Biochemist: The target is a ChrR-like cupin domain-containing protein from unclassified Candidatus Rokubacteria, possibly just one domain of it. The site spans its N-terminus, several strands and neighbouring loops.

Target sequence: MIVKETARSTYLDVARIAWEPTRFPGVDVKPLYQDASGRQTSLVRMAPGARLPRHRHVGIEQSYVLEGSLVDEDGACGAGDFVWRRAGSVHEAWSPDGCLVLGVFEQPNEFLDR

Starting 91-residue minibinder: GKTVRFTVRREEDDERHLSARFEVGEDESFTPEDYKIPREASERVAEVVGLPVLGHMFDDYYLLAVLVDSEEELARIKEIYEEAARELARR

Predicted starting complex, target first:
Amino acid sequence: MIVKETARSTYLDVARIAWEPTRFPGVDVKPLYQDASGRQTSLVRMAPGARLPRHRHVGIEQSYVLEGSLVDEDGACGAGDFVWRRAGSVHEAWSPDGCLVLGVFEQPNEFLDR
Amino acid sequence: GKTVRFTVRREEDDERHLSARFEVGEDESFTPEDYKIPREASERVAEVVGLPVLGHMFDDYYLLAVLVDSEEELARIKEIYEEAARELARR
């Protein structure tokens, strides 16, 4: 998990960090960073056909797509591309063929459907 | 308040690696403000273990990943997080 800790930097062996399932089928996360302000950075893995139902981006969310594609009502972001969401915006997201995404969140998302 | 459960698992291939969660009950969710309590607790845990605590918040859980060097550290970590779980449940 943590390979090296110095006064300036923490180095991670990401392969040794476990994938953790979410309550949404086919959506798993792997934590990389968090702080007291609410910021978090994680890898998000979505199986083919997985969905993140309607949610609010409480802060800016930034996504770099490493593999596959991440799709919403407005378009798709494929491997090697980047998309970010304005704070306050609401959408649903899904991945027809699956994806691996590096997600950088100013704040955790708020899921709206219960 | 919320129904809050704190659980810990040791990784099978590395007993020092703990995967831990705060979870809410059926049809409940964490708000962004709810996560201040486990994040502050994680700062205290980071001081105990001498390393940062990794984590990710999702609407139904707060995931933590911690390296622990001894049973004494584990016991102290559990105390800190169990108190945080009780505080979170009272909100």

Structural biologist: Every structure and binding outcome here is computed rather than measured.

Biochemist: Is a mutant with valine in place of both Leu51 and Leu64 worth synthesizing for tighter binding?

Structural biologist: No, it is predicted to bind worse. Loop residue 51 trades the target's Ile2 and Glu5 for Val3, while position 64 loses only a glancing contact. The shorter side chains may fit less well.

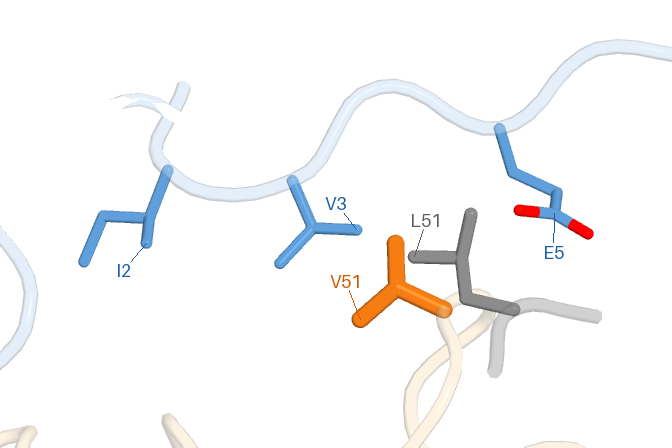
Valine in place of Leu51 near target Ile2, Val3 and Glu5, with the old side chain gray, the new orange and target residues blue. The close-ups each come from a single predicted structure, whose polar contacts are dashed; the text counts only contacts that most of the models share.

Biochemist: Would proline in place of His17 and tyrosine in place of Arg39 weaken or strengthen binding?

Structural biologist: It comes out much weaker in the prediction. Pro17 loses the target's Met1, and Tyr39 lacks arginine's hydrogen bond to the target's Gly38 backbone. Proline may also disturb the binder's second strand.

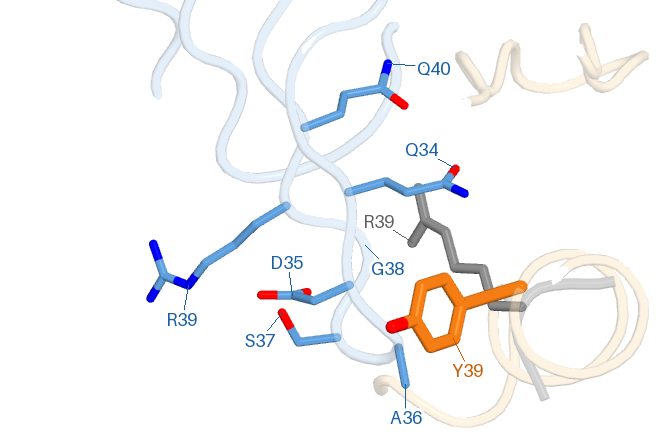
Tyrosine in place of Arg39, beside target Gln34 through Gln40.

Biochemist: Lysine in place of both Arg21 and Pro52: keep, cut or indifferent?

Structural biologist: Indifferent; predicted binding is flat, so the start remains our working design. Lys21 preserves the salt bridge to target Glu20, and Lys52 still meets target Glu5, now through a backbone hydrogen bond.

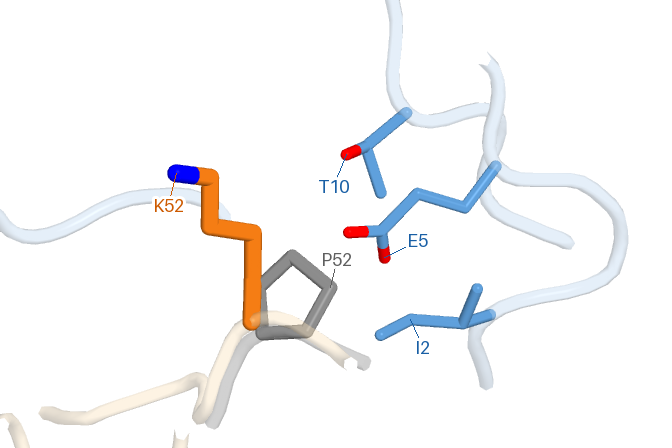
Lysine in place of Pro52, near target Ile2, Glu5 and Thr10.

Biochemist: Before I order asparagine in place of Asp14 and valine in place of Gly55, do they hurt?

Structural biologist: Yes, modelled binding suffers. Asn14 loses a faint contact with target Arg16. Val55 settles against target Gln34, perhaps displacing the binder's Tyr62, which loses its hydrogen bond there.

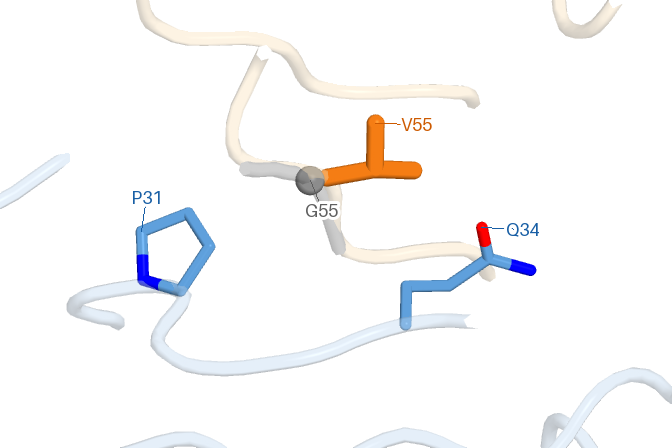
Valine in place of Gly55, near target Pro31 and Gln34.

Biochemist: What is the net effect of tyrosine in place of Glu11 and asparagine in place of Gly55?

Structural biologist: None is predicted. They rest against target Ala18 and Gln34 respectively, but the binder's His56 loses target Gln40 and Ser42. Gains and losses may cancel.

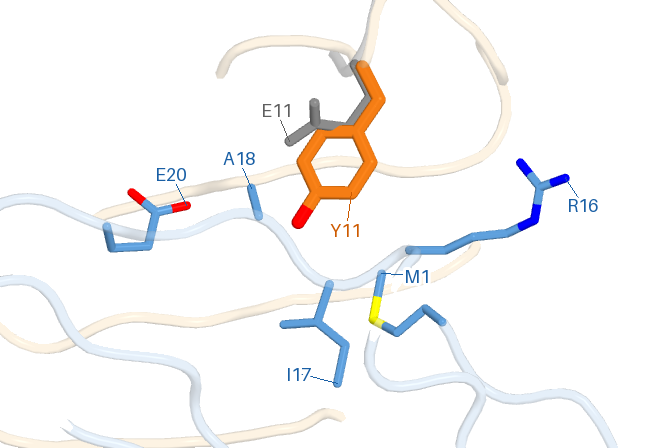
Tyrosine in place of Glu11, near target Ala18 and Glu20.

Biochemist: Is glutamate in place of Asp59, with phenylalanine in place of Tyr62, better, worse or the same?

Structural biologist: Far worse, with no reliable predicted complex. Asp59 normally pairs with target Arg23 and Arg114, and Tyr62 hydrogen-bonds to target Gln34. Either the longer acid or the missing hydroxyl could be responsible.

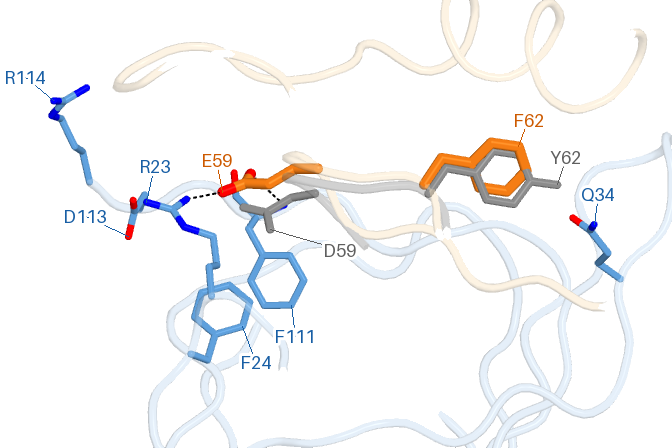
Glutamate in place of Asp59 and phenylalanine in place of Tyr62, with target Arg23, Gln34 and Arg114.

Biochemist: Is aspartate in place of Phe58, with glutamate in place of Leu67, worth making?

Structural biologist: Likely yes; predicted binding improves, and this becomes the working design. Asp58 keeps target Phe111 but gives up Thr22 and Phe24. Glu67 adds a hydrogen bond to the target's Ile2 backbone, which leucine's side chain cannot make. Neither change can be credited alone.

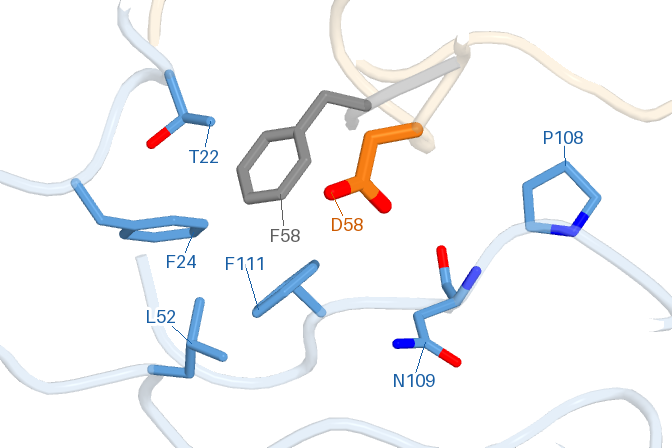
Aspartate in place of Phe58, near target Thr22, Phe24 and Phe111.

Biochemist: Weaker or stronger with alanine in place of Arg39 and leucine in place of Glu67?

Structural biologist: Weaker, the prediction says. Ala39, on the binder's helix, no longer reaches target Ala36, and Leu67 loses target Ile2. Each removes a hydrogen bond to the target's backbone, a plausible cost.

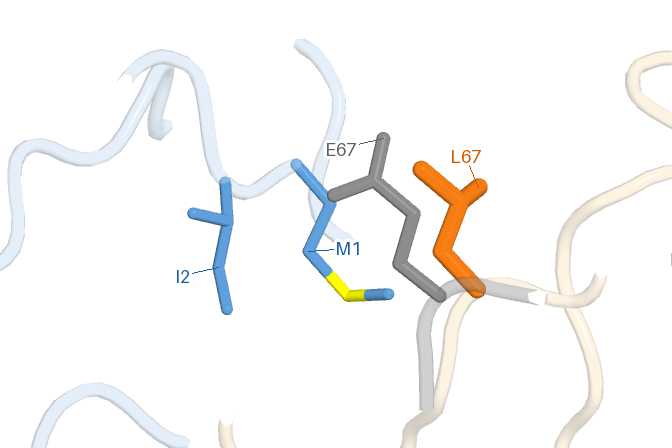
Leucine in place of Glu67, near target Met1 and Ile2.

Biochemist: What is your call on leucine in place of both Tyr61 and Glu67?

Structural biologist: Cut; computed binding worsens. Leu61 still touches target Thr22, while the bond to target Ile2 disappears again. That casts suspicion on Leu67, though neither mutant isolates it.

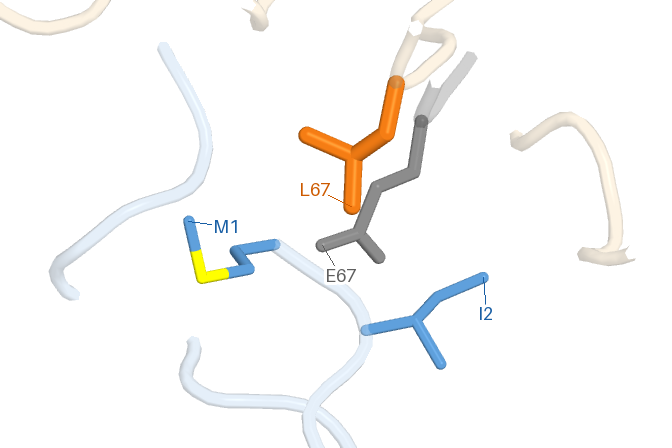
Leucine in place of Glu67, beside the target's Met1 and Ile2.

Biochemist: Do tyrosine in place of Asp14 and serine in place of His17 hurt?

Structural biologist: No, they are predicted to be neutral, and neither is carried forward. Tyr14 trades a salt bridge with target Arg16 for packing there and a hydrogen bond to the target's Ala15 backbone. That may offset small Ser17, which only grazes the target.

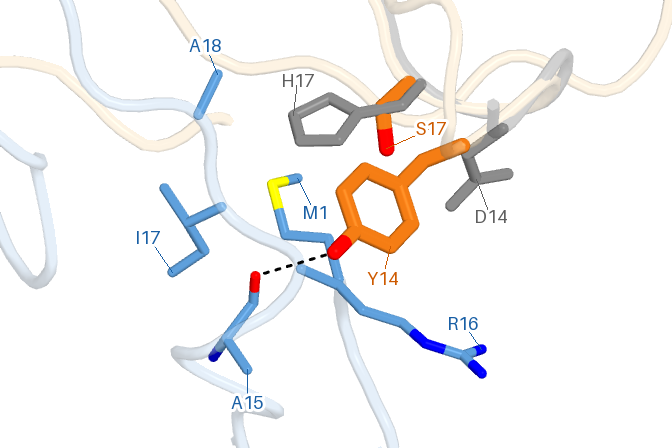
Tyrosine in place of Asp14 and serine in place of His17, near target Met1 and Ala15 through Ala18.

Biochemist: What is the net effect of glutamine in place of His17 and lysine in place of Ala65?

Structural biologist: A predicted gain, so both join the working design. Gln17 hydrogen-bonds to the target backbone at Ala18 as well as Arg16. Where alanine meets only target Met1, Lys65 also reaches Ile17 and Pro31, bonds to the Ala18 backbone and forms a salt bridge with Glu20. A long chain with a positive tip seems suited to this greasy patch beside an acid, though Gln17 may share the credit.

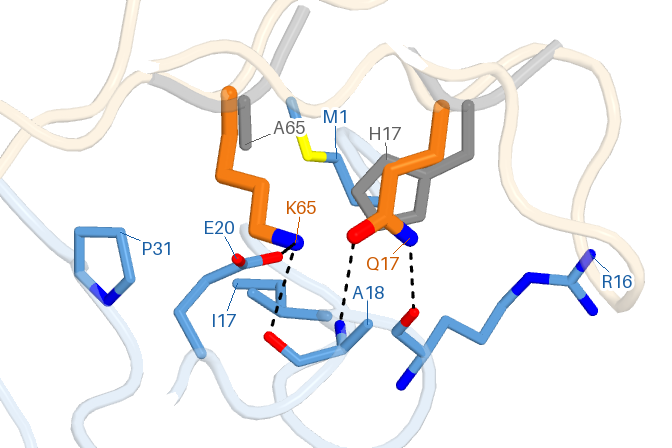
Glutamine in place of His17 and lysine in place of Ala65, near target Arg16, Ala18, Glu20 and Pro31.

Biochemist: Better, worse or the same with isoleucine in place of His56 and aspartate in place of Val66?

Structural biologist: Far worse; the prediction cannot place the binder convincingly. His56 ordinarily nestles among target Val29, Gln40, Ser42 and Phe105, where isoleucine may fit poorly. Val66 scarcely meets the target, so a charge there might instead upset the binder's fold.

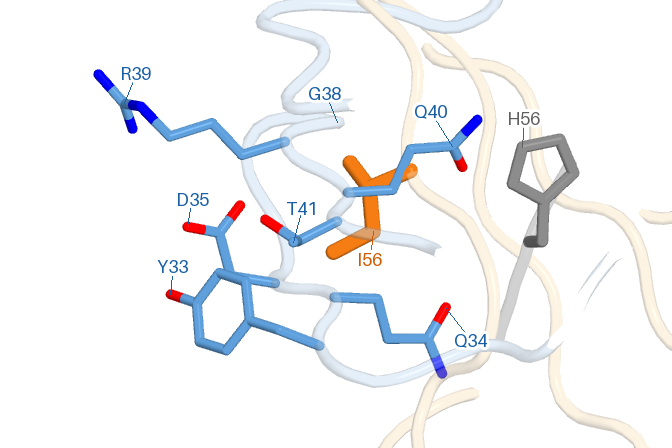
Isoleucine in place of His56, laid onto the working design's pose near target Tyr33, Gln34 and Gln40.

Biochemist: Is tyrosine in place of Asp14, with threonine in place of His56, worth synthesizing?

Structural biologist: No, weaker binding is expected. Thr56 hydrogen-bonds to target Gln40 and Ser42 but loses Val29 and Phe105. Tyr14 again swaps its salt bridge for packing, as in the earlier neutral mutant, so threonine is the likelier cause.

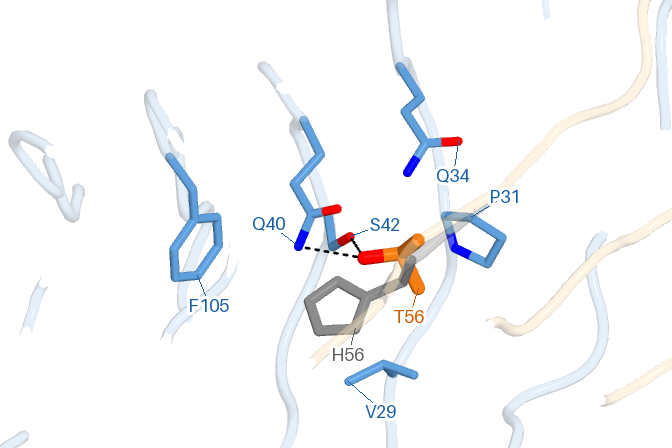
Threonine in place of His56, among target Val29, Gln40, Ser42 and Phe105.

Biochemist: Would methionine in place of Gln17 and glutamate in place of Asp58 make binding weaker or stronger?

Structural biologist: Weaker, as modelled. Met17 keeps target Met1 but cannot supply glutamine's two hydrogen bonds. Glu58 leaves target Phe111 for the Asn109 backbone. Either loss could matter.

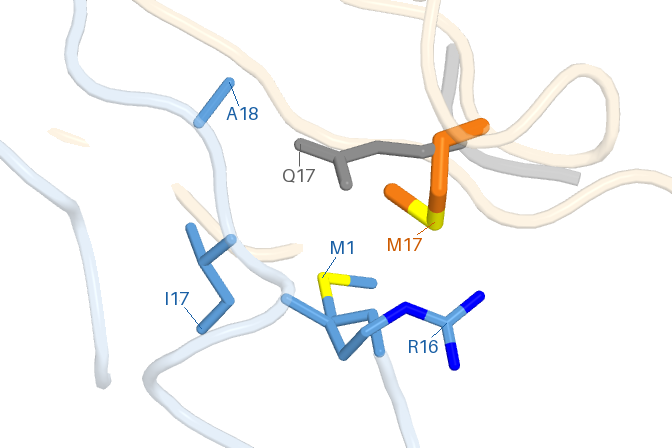
Methionine in place of Gln17, near target Met1, Arg16 and Ala18.

Biochemist: Histidine in place of Gly50 and arginine in place of Leu63: keep, cut or indifferent?

Structural biologist: Cut; predicted binding falls sharply, leaving no trustworthy arrangement to explain why. Gly50 normally skims target Glu5, and Leu63 lies against target Glu20. Both replacements may be too bulky, despite the nearby acid for arginine.

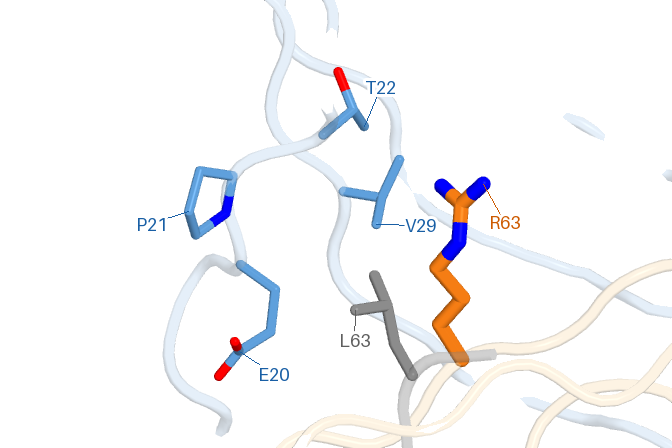
Arginine in place of Leu63, laid onto the working design's pose near target Glu20, Thr22 and Val29.

Biochemist: Would arginine in place of Val66 and threonine in place of Glu67 do harm?

Structural biologist: Yes, computed binding suffers badly, and the binder's placement is uncertain. Threonine may miss glutamate's bond to target Ile2, but this is also the second large drop involving a charge at position 66, hinting at a folding problem.

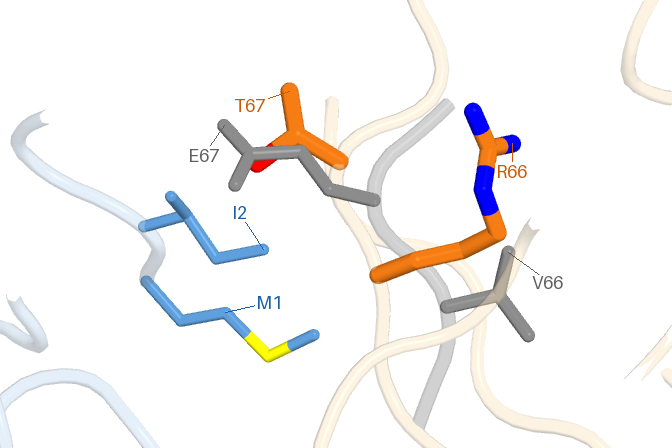
Arginine in place of Val66 and threonine in place of Glu67, laid onto the working design's pose near target Met1 and Ile2.

Biochemist: What is the net result of glutamate in place of Asp14 and glutamine in place of Val53?

Structural biologist: A large predicted loss. Glu14 retains the salt bridge to target Arg16, whereas Gln53 loses valine's backbone hydrogen bond to target Gln34. The binder's Pro52 also leaves target Thr10, suggesting that this binder loop shifts.

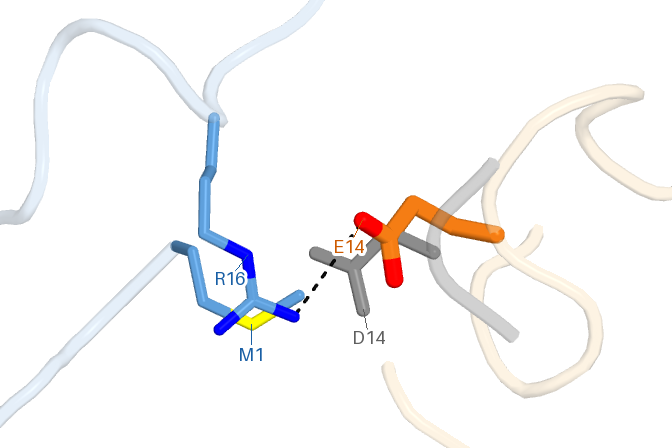
Glutamate in place of Asp14, near target Met1 and Arg16.

Biochemist: Is isoleucine in place of Leu64, with proline in place of Glu67, better, worse or the same?

Structural biologist: About the same by prediction, so the working design stands. Position 64 has little target contact either way. Pro67 exchanges the bond to target Ile2 for packing against Met1, so that bond appears dispensable.

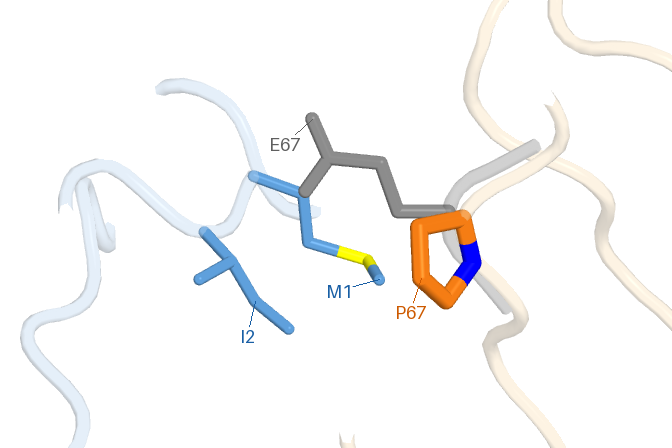
Proline in place of Glu67, near target Met1 and Ile2.

Biochemist: Is asparagine in place of His56, with phenylalanine in place of Met57, worth making?

Structural biologist: No, it is expected to bind worse. Phe57 keeps methionine's contacts with target Gln40 and Pro108. Asn56 still bonds to target Ser42 but packs only against Val29, suggesting that histidine's broader fit matters.

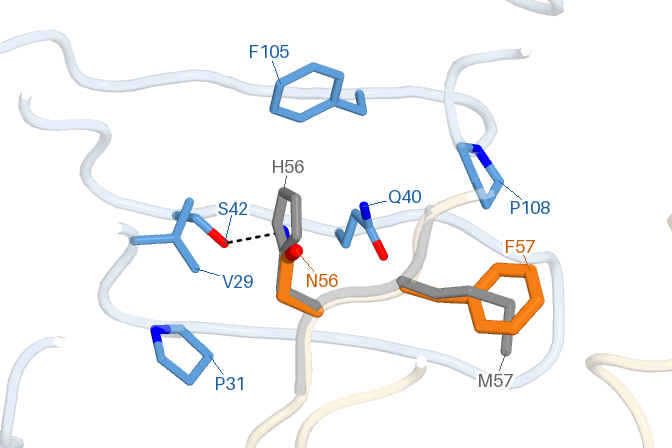
Asparagine in place of His56 and phenylalanine in place of Met57, near target Val29, Ser42, Phe105 and Pro108.

Biochemist: Which design is best overall?

Structural biologist: The one carrying Gln17, Asp58, Lys65 and Glu67. It is predicted to bind far better than the start, with a confidently modelled interface.

Final sequence: GKTVRFTVRREEDDERQLSARFEVGEDESFTPEDYKIPREASERVAEVVGLPVLGHMDDDYYLLKVEVDSEEELARIKEIYEEAARELARR

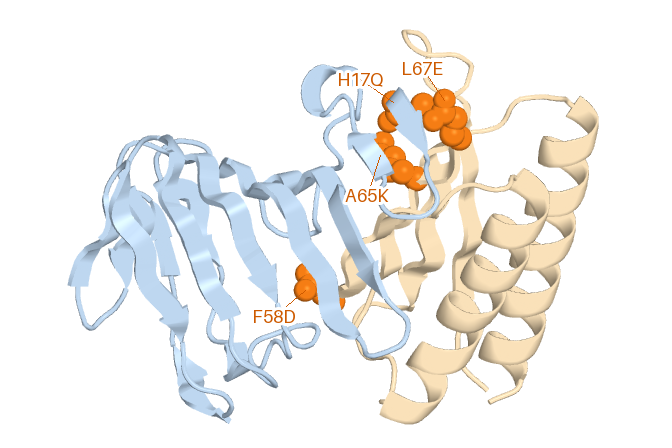
The final complex, with the target pale blue, the binder pale orange and side chains that differ from the start as orange spheres.

Biochemist: So what does this target want from a binder?

Structural biologist: The changes come in pairs, so individual roles are inferred. The predictions favor histidine at binder position 56, against the target's strands, and glutamine at 17 with lysine at 65, which together engage the target's Arg16 to Glu20 stretch. They also favor aspartate at 58, beside target Phe111, paired with glutamate at 67 by the target's N-terminus, though proline is tolerated there.

They support keeping the binder's Leu51 and Val53 hydrophobic, its Asp59 facing the target's arginines, and its Tyr62 bonded to target Gln34. They disfavor smaller residues at 56, charge at 66 and proline or methionine at 17, as well as added bulk at 50 and 63 together.